A cysteine in a strand, lying beside a helical surface rich in leucine, marks this site on the antibiotic biosynthesis monooxygenase of Pseudomonas. The sequence shown may be a single domain, and the binder is a nanobody.

Target: MTTYQRALIRANNGCDEVLGAYLCEAFDHASSIAGCTAFTIEADPQFSSSWRLNATWESTEAMQAFIGGEQLAQVLSHALQQGWIREINCNVPHSRAAA

Starting nanobody: EVQLVESGGGLVQAGGSLRLSCAASGRIFRFLVTGWFRQAPGKERTFVARITWSSGSTYYADSVKGRFTISRDNAKNTVYLQMNSLKPEDTAIYYCAALVVLEDYSINLYWGQGTQVTVSS

This is the structural model for those sequences.
């Protein structure tokens, strides 16, 4: 079942550009993420210091493997240790049957 | 609700040691990364050390490398910071931060309220 997930990552003051560039580079090859059918990163239109990440997964299992995987942990831990991240909010994932 | 509680701070003479603890409570599915930050009087909060859940990979700020050790006890949902060879410049409020996956697979960053470490010369 196709699973949709959205996250908002808010940058610390003065870190919005470096955070955004890092996230885009870190997930530049999103097509290589197992079970990921779409992955987008964009500036949030409502919050000037925030990045919106959207992911679509073939299955809930694919999403869960990514969430628990080393790639995500390494990317986020690097950004946190650099002092770029102020806040992370991830919506509860939802699934939709194909039409 | 997830809560992080730091403990183990106090007053110590230069050259001494302290061990900080960060205990997590709440409905946590797993940790992604837990770390320590510190804020000295009149300064911004800065990174000290972090440990990843999946691999146990550690990373330290240059100013503490070789003196501080981060470790974890997964059974107790607790992360430790062993601080050896303490210097007056280590004086700060130490904050625990955790990036966690909740049982509904949402991801959140939590901060503790801090514990004071004072190193006298």
């Amino acid at each position: 079942m196709t699973t949709y997930q959205r996250a908002l990552i808010r940058a610390n003051n003065g870190c919005d550009e470096v955070l955004g560039a890092y996230l885009c580079e870190a997930f530049d090859h999103a097509s290589s993420i197992a079970g990921c059918t779409a992955f987008t990163i964009e500036a949030d239109p409502q919050f000037s210091s925030s990045w919106r990440l959207n992911a679509t997964w073939e299955s809930t299992e694919a999403m869960q493997a990514f969430i628990g995987g080393e790639q995500l942990a390494q990317v986020l831990s690097h950004a946190l240790q650099q002092g770029w991240i102020r806040e992370i909010n991830c919506n509860v994932p939802h699934s939709r049957a194909a039409a | 609700e997830v809560q992080l509680v730091e403990s183990g701070g106090g007053l110590v003479q230069a050259g001494g040691s302290l061990r900080l603890s960060c205990a997590a409570s709440g409905r946590i599915f797993r940790f992604l990364v837990t770390g320590w930050f510190r804020q000295a009087p009149g300064k911004e909060r800065t990174f000290v050390a972090r440990i990843t859940w999946s691999s146990g990979s550690t990373y330290y700020a240059d100013s503490v490398k070789g003196r501080f050790t981060i470790s974890r006890d997964n059974a107790k949902n607790t992360v430790y910071l062993q601080m050896n060879s303490l210097k007056p410049e280590d004086t700060a409020i130490y904050y625990c931060a955790a990036l966690v996956v909740l049982e509904d697979y949402s991801i959140n960053l939590y901060w503790g309220q801090g514990t004071q470490v004072t190193v006298s010369s």

Every structure and binding effect here is computed rather than measured. Residues are numbered sequentially along each chain, without an antibody scheme. Each step changes the nanobody and is compared with the parent, the best design so far.

## Step 1

What do p.Tyr59Leu in CDR2 and p.Asp104Tyr and p.Ile107Leu in CDR3 do together?

Prediction: The modelled interaction gets weaker, so the parent stays. Leu59 still touches target Gln81, but position 104 loses target Val92. Leu107 keeps the backbone hydrogen bond to target Cys90 while its packing shifts from Ile67 and Cys90 to Leu72. No single change can be blamed.

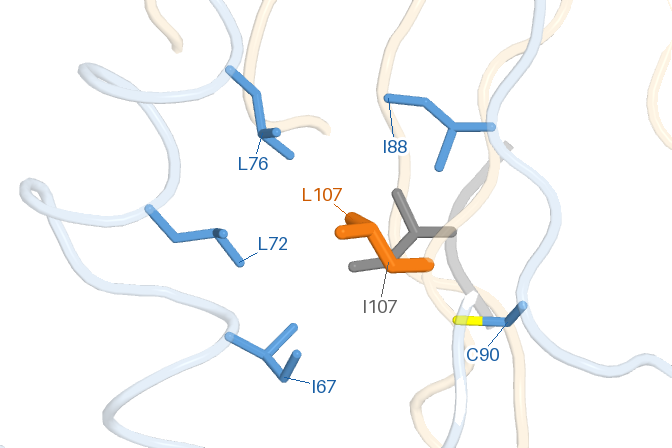
p.Ile107Leu near target Ile67, Leu72 and Cys90, with the old side chain gray, the new one orange and target residues blue. Dashes in these pictures mark polar contacts in a single prediction; the text counts only contacts that most of the models share.

## Step 2

How does p.Ser55Tyr in CDR2 affect binding?

Prediction: Predicted binding is unchanged, and the parent is kept. Serine hydrogen-bonds to target Glu70, whereas tyrosine rests against it, perhaps an even trade.

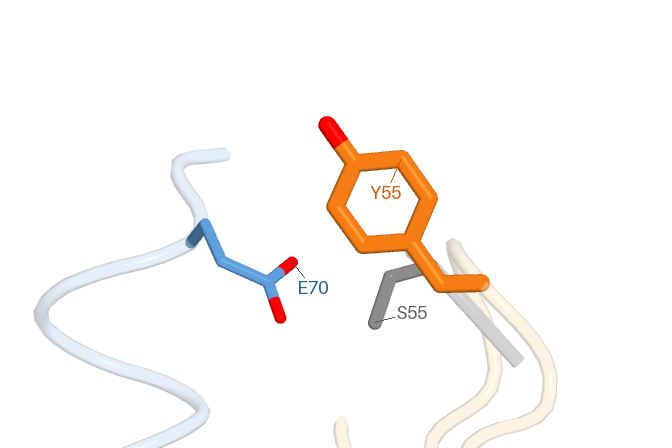
p.Ser55Tyr beside target Glu70.

## Step 3

What follows from p.Arg30Tyr in CDR1 with p.Ser106Arg and p.Leu109Arg in CDR3?

Prediction: The set is expected to hurt greatly and is dropped. In the parent, Arg30 contacts target Gly68, Ser106 grazes Cys90 and Leu109 lies against Leu80. The variant cannot be placed reliably, so its contacts offer no explanation.

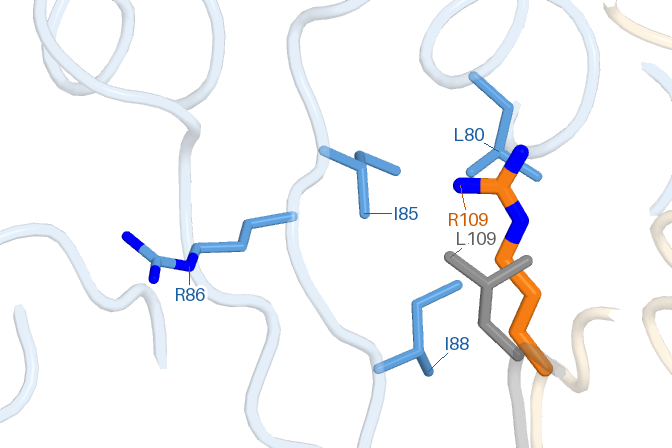
p.Leu109Arg near target Leu80, Ile85, Arg86 and Ile88.

## Step 4

What is the effect of p.Arg50Val in CDR2?

Prediction: It is predicted to improve binding and enters the parent. A hydrogen bond to target Gln81 gives way to packing against the same residue. Binder Val33 gains target Ala73, although CDR3 loses contacts with Val92 and Pro93. A compact, uncharged side chain may sit more easily against this helix.

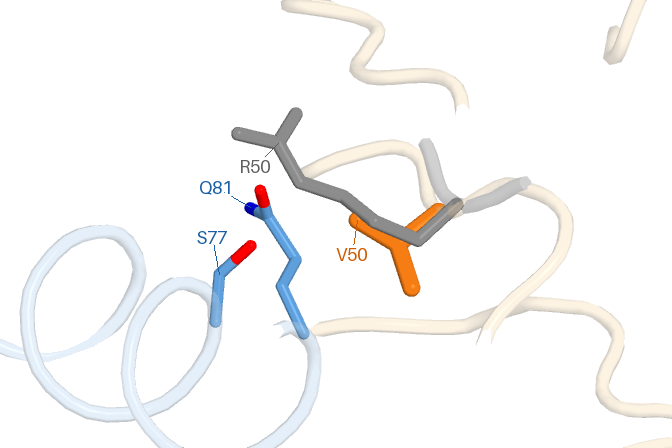
p.Arg50Val beside target Ser77 and Gln81.

## Step 5

Does p.Tyr105Phe in CDR3 alter the interaction?

Prediction: The change is predicted to be neutral and is not kept. The ring stays on target Gln64 but leaves Met63, suggesting that neither that contact nor the hydroxyl matters much.

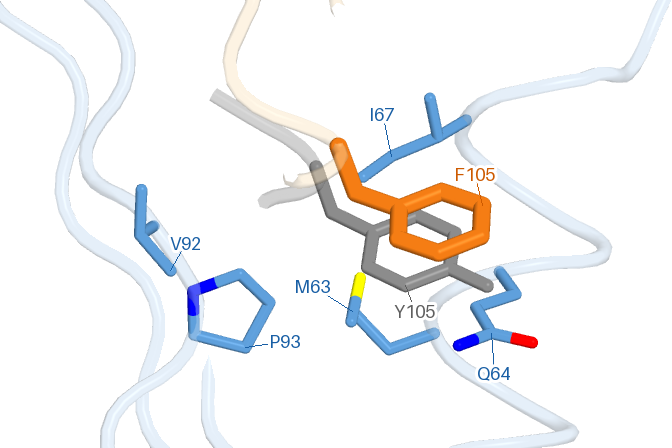
p.Tyr105Phe near target Met63 and Gln64.

## Step 6

How does the design fare with p.Val33Pro in CDR1?

Prediction: Predicted binding is sharply reduced, so valine stays. Valine touches target Ala73 and Ser77; proline retains only Ala73, while binder Leu32 gains target Ile67. Proline lacks a backbone NH and restricts the chain, which may distort this end of the loop.

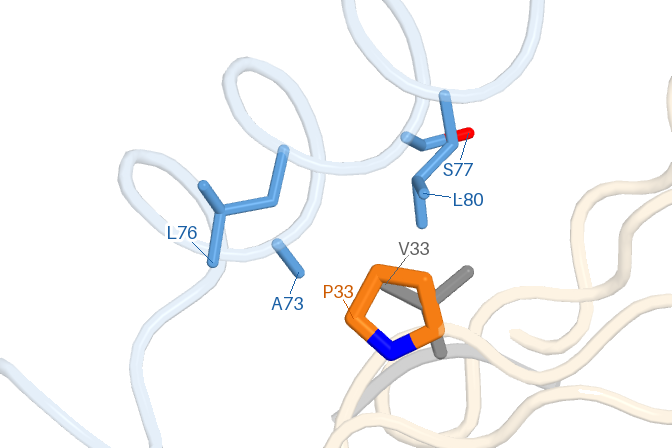
p.Val33Pro facing target Ala73 and Ser77.

## Step 7

What happens with p.Ser54Phe in CDR2?

Prediction: The modelled interaction holds steady, and the parent remains. Serine's hydrogen bond to target Glu70 disappears, and the ring only brushes Gly68 and Glu70. That bond appears dispensable.

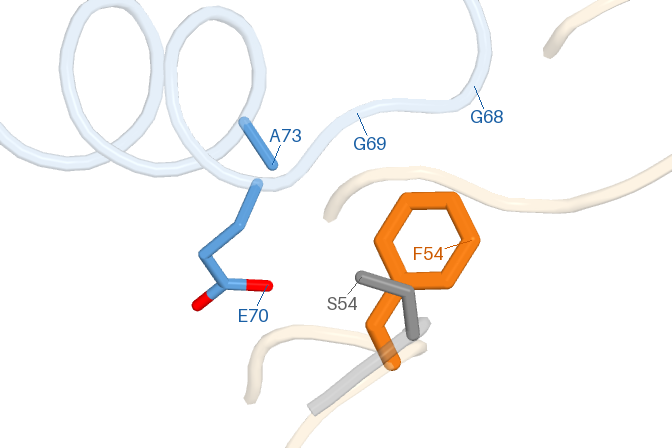
p.Ser54Phe near target Gly68 and Glu70.

## Step 8

What comes of combining p.Val33Thr, p.Tyr59Phe and p.Ile107Arg, one in each CDR?

Prediction: They are predicted to be strongly deleterious and are discarded. The original residues contact target Ala73 and Ser77, Gln81, and Ile67 and Cys90, respectively. No dependable binding arrangement emerges for the variant. A charge beside nonpolar Ile67 could be costly, but this step does not isolate it.

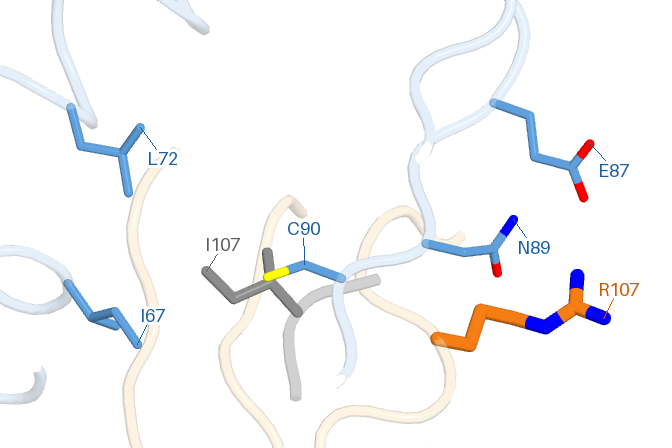
p.Ile107Arg overlaid on the parent's pose, near target Ile67, Leu72 and Cys90.

## Step 9

How do p.Ser54Leu and p.Ser55Thr in CDR2 combine with p.Asp104Gly in CDR3?

Prediction: Predicted binding stays level, and none is carried forward. Leu54 packs against target Glu70 in place of a hydrogen bond, while Thr55 keeps its bond and adds packing. Position 104 only skims target Val92, before and after. Binder Leu32 gains target Leu72 and Ala73, with no net predicted benefit.

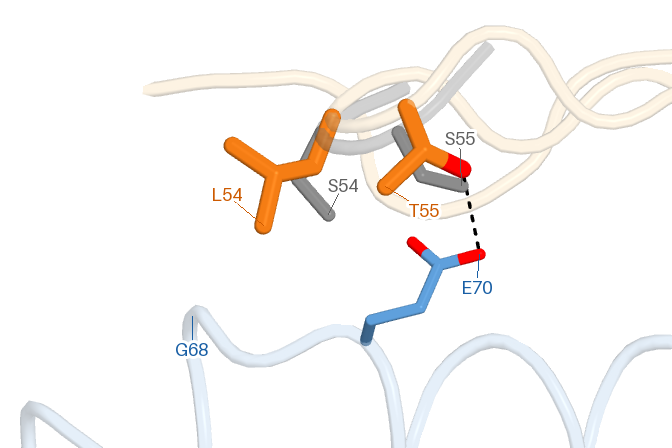
p.Ser54Leu and p.Ser55Thr near target Gly68 and Glu70.

## Step 10

What does p.Tyr105Glu do in CDR3?

Prediction: It is expected neither to help nor to hurt, so tyrosine stays. Glutamate gives up target Met63 but hydrogen-bonds to Gln64 and packs against Gln64 and Pro93. The position evidently does not require a ring.

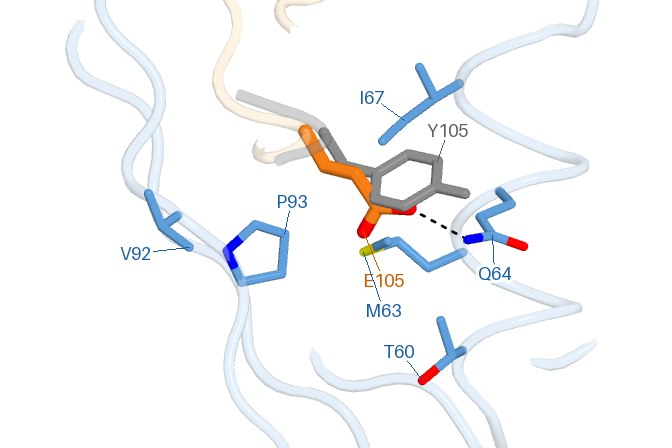
p.Tyr105Glu among target Met63, Gln64 and Pro93.

## Step 11

What is the result of p.Leu109Asp in CDR3?

Prediction: It is predicted to impair binding severely and is rejected. Leucine covers target Leu80, whereas aspartate leaves it, touching Glu87 and hydrogen-bonding to the Ile88 backbone. The likely cost is lost hydrophobic packing, perhaps compounded by placing two acids together.

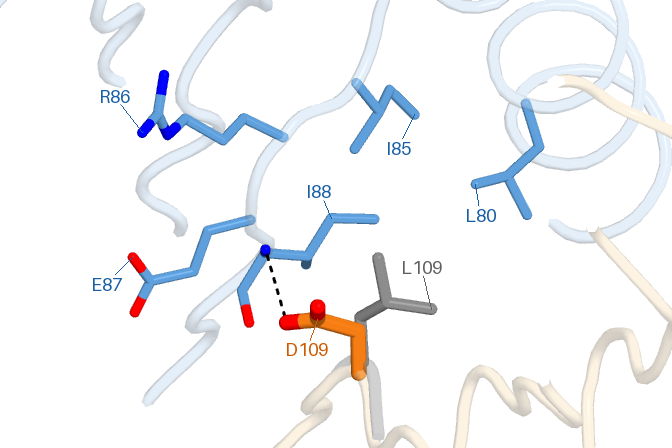
p.Leu109Asp near target Leu80, Glu87 and Ile88.

## Step 12

What about p.Ser57Arg and p.Tyr59Glu in CDR2 with p.Ile107Leu in CDR3?

Prediction: The modelled interaction gets stronger, and all three join the parent. Position 57 remains marginal, with arginine just reaching target Gln74, and Glu59 takes over the Gln81 contact. Leu107 loses target Ile67 but keeps its packing and backbone bond with Cys90. Binder Leu32 gains target Gly68, and Asp104 and Ser106 settle against Val92. Leu107 also featured in the unfavorable step 1, and no one change can take the credit.

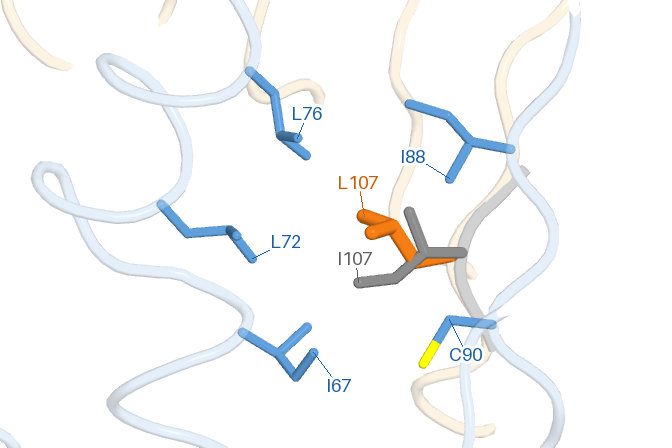
p.Ile107Leu near target Ile67, Ile88 and Cys90.

## Step 13

Does p.Thr52Asp in CDR2 shift the balance?

Prediction: A neutral effect is predicted, leaving the parent in place. Threonine hardly reaches target Glu70 and Ala73, while aspartate hydrogen-bonds to Ser77. Meanwhile binder Ser55 loses its bond to target Glu70 and Leu107 its packing on Cys90, possibly cancelling the gain.

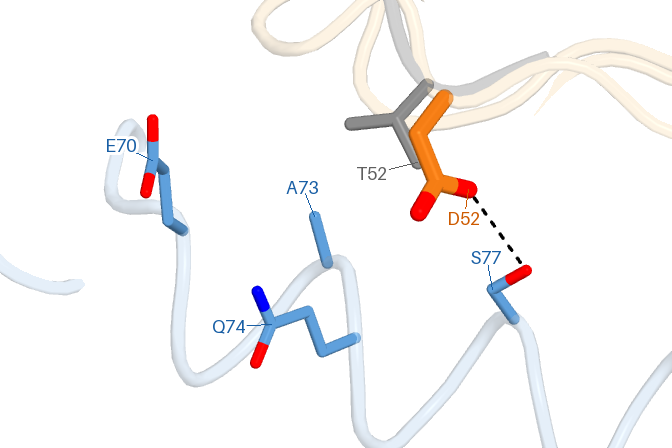
p.Thr52Asp near target Glu70, Ala73 and Ser77.

## Step 14

How does CDR3 respond to p.Asp104Tyr, p.Tyr105Lys and p.Leu107Phe?

Prediction: The modelled interaction gets much weaker, and the set is abandoned. Tyr104 loosens from target Val92, and Lys105 exchanges Gln64 and Pro93 for Met63. Phe107 keeps the backbone bond and reaches target Ala7, Ile67, Leu72, Ile88 and Cys90. Binder Asn108 switches its hydrogen bond from target Asn89 to the Cys90 backbone. The loop may be displaced, and broader contact is no guarantee of a better fit.

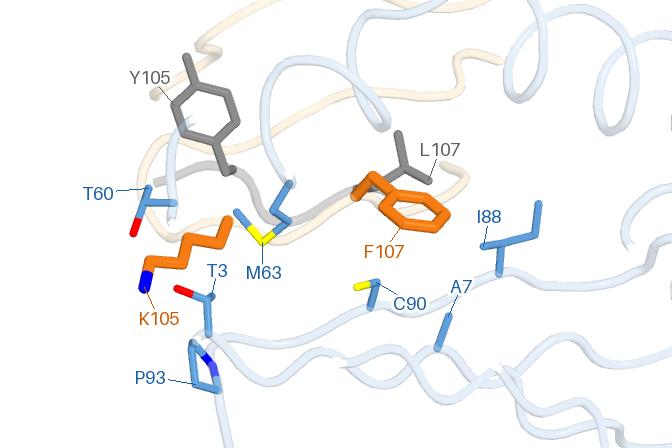
p.Leu107Phe and p.Tyr105Lys near target Ala7, Met63, Ile88 and Cys90.

## Step 15

What do p.Arg30Lys, p.Ser55Asn and p.Ser106Asn, spread across the CDRs, amount to?

Prediction: Predicted binding is unchanged, so the parent stands. Lys30 preserves arginine's hydrogen bond to the target Gly68 backbone, and Asn55 preserves serine's to Glu70. Asn106 trades packing on target Val92 for a bond to its backbone and contact with Asn91. These polar substitutes seem to do similar jobs.

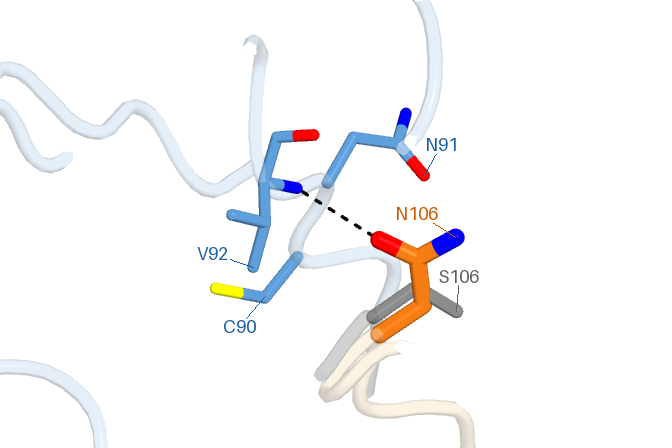
p.Ser106Asn beside target Asn91 and Val92.

## Step 16

What does the isomer swap p.Leu109Ile do in CDR3?

Prediction: It is expected to hurt, and leucine is retained. In this parent, leucine packs against target Leu80 and Ile88 and forms a backbone hydrogen bond with Ile88. Isoleucine loses the bond and scarcely touches either residue, and binder Leu99 loses target Ile88 too. Branching nearer the backbone probably spoils the fit, so hydrophobicity alone seems insufficient.

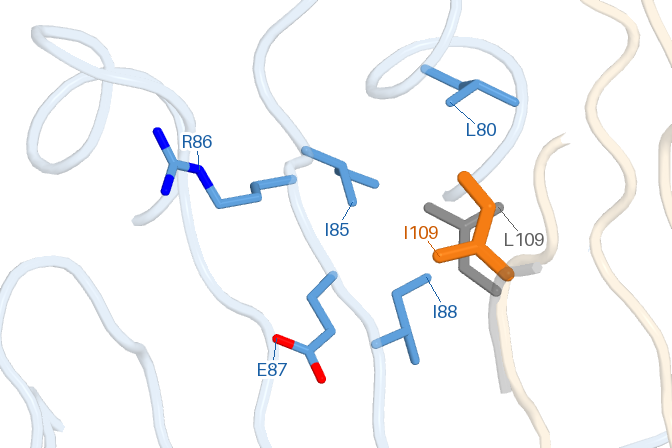
p.Leu109Ile near target Leu80 and Ile88.

## Step 17

How does p.Leu99Pro in CDR3 play out?

Prediction: The change is predicted to be beneficial and is carried forward. Leucine contacts target Leu76 and Ile88; proline contacts Leu76 and Leu80. Binder Leu32 gains target Leu72 and Ala73 and Tyr105 gains Ile67, though Val33 and Leu107 lose some packing. Proline may steady the loop's base while keeping it nonpolar.

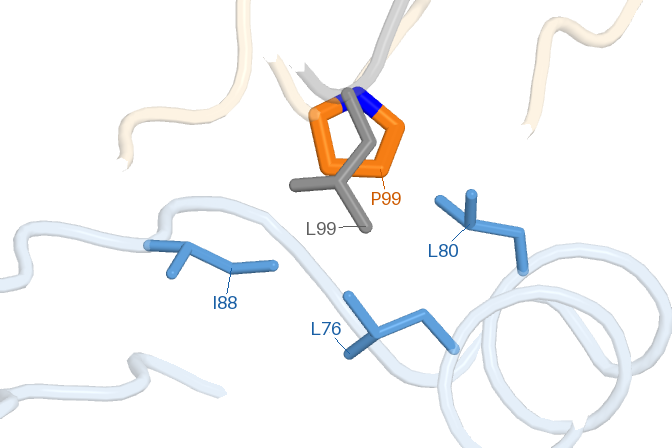
p.Leu99Pro near target Leu76, Leu80 and Ile88.

## Step 18

What does p.Leu109Arg in CDR3 do on its own?

Prediction: Predicted binding is greatly reduced, and the parent is kept. Arginine still touches target Leu80 and Ile88, but hydrogen bonds to the Ile85 and Arg86 backbones replace leucine's backbone pairing with Ile88. Binder Leu32, Val50 and Tyr105 also lose contacts. Like aspartate and isoleucine, it apparently cannot reproduce leucine's fit.

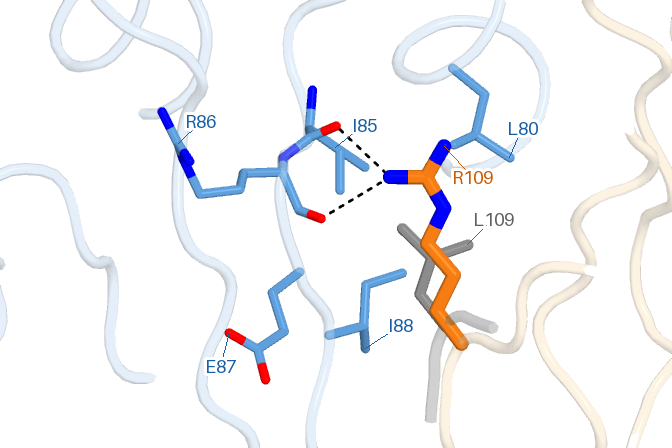
p.Leu109Arg near target Leu80, Ile85, Arg86 and Ile88.

## Step 19

What results from p.Arg30Lys in CDR1 with p.Pro99Arg and p.Tyr105Asp in CDR3?

Prediction: Together they are predicted to impair binding heavily and are dropped. The variant's placement is too uncertain to read contacts from. In the parent, Arg30 bonds to target Gly68, Pro99 meets Leu76 and Leu80, and Tyr105 spans Met63, Gln64, Ile67 and Pro93. Since Lys30 in step 15 and an acid at 105 in step 10 were tolerated, a charge between the target leucines is a plausible but unproven cause.

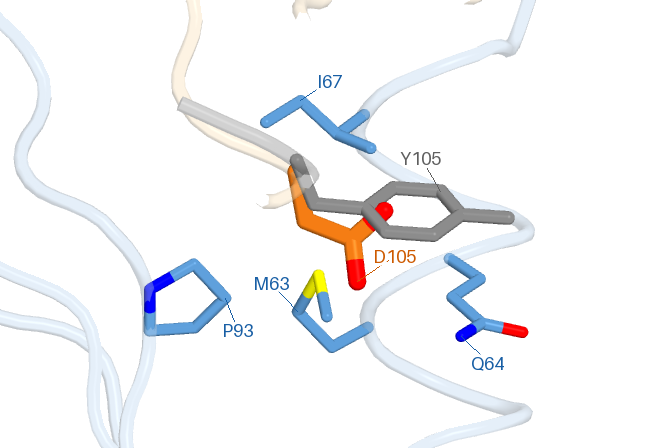
p.Tyr105Asp overlaid on the parent's pose, near target Met63, Gln64, Ile67 and Pro93.

## The resulting design

The best design carries p.Arg50Val, p.Ser57Arg, p.Tyr59Glu, p.Leu99Pro and p.Ile107Leu. Its predicted binding is far better than the starting nanobody's, and its interface is modelled with confidence.

Final nanobody: EVQLVESGGGLVQAGGSLRLSCAASGRIFRFLVTGWFRQAPGKERTFVAVITWSSGRTEYADSVKGRFTISRDNAKNTVYLQMNSLKPEDTAIYYCAAPVVLEDYSLNLYWGQGTQVTVSS

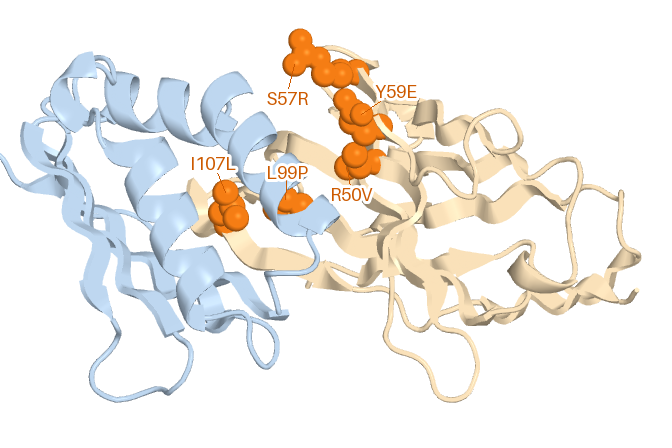
The final complex, with the target pale blue, the binder pale orange and side chains that differ from the start as orange spheres.

## What this target wants

The predictions favor a nonpolar core over target Ile67, Leu76, Leu80 and Ile88, with CDR3 pairing along the target strand. Binder position 109 prefers leucine, which packs against Leu80 and Ile88 and bonds to the Ile88 backbone. Position 107 bonds to the Cys90 backbone and accommodates leucine or isoleucine. Proline is favored at 99, and valine at 33 and 50, facing target Ser77 and Gln81. Binder Leu32, Val101 and framework Phe37 and Phe47 add packing but are never varied.

The rim looks more permissive. Binder positions 54 and 55, beside target Glu70, accept polar or bulky residues, and 105 accepts a ring or glutamate, without predicted gain. Arg57 and Glu59 are supported only as a set with Leu107.

The predictions argue against a charge or isoleucine at 109 and proline at 33. Arginine at 99 or 107 and phenylalanine at 107 also warrant caution, though they appear only in combinations. Overall, close nonpolar fit with intact backbone pairing is favored over extra hydrogen bonds.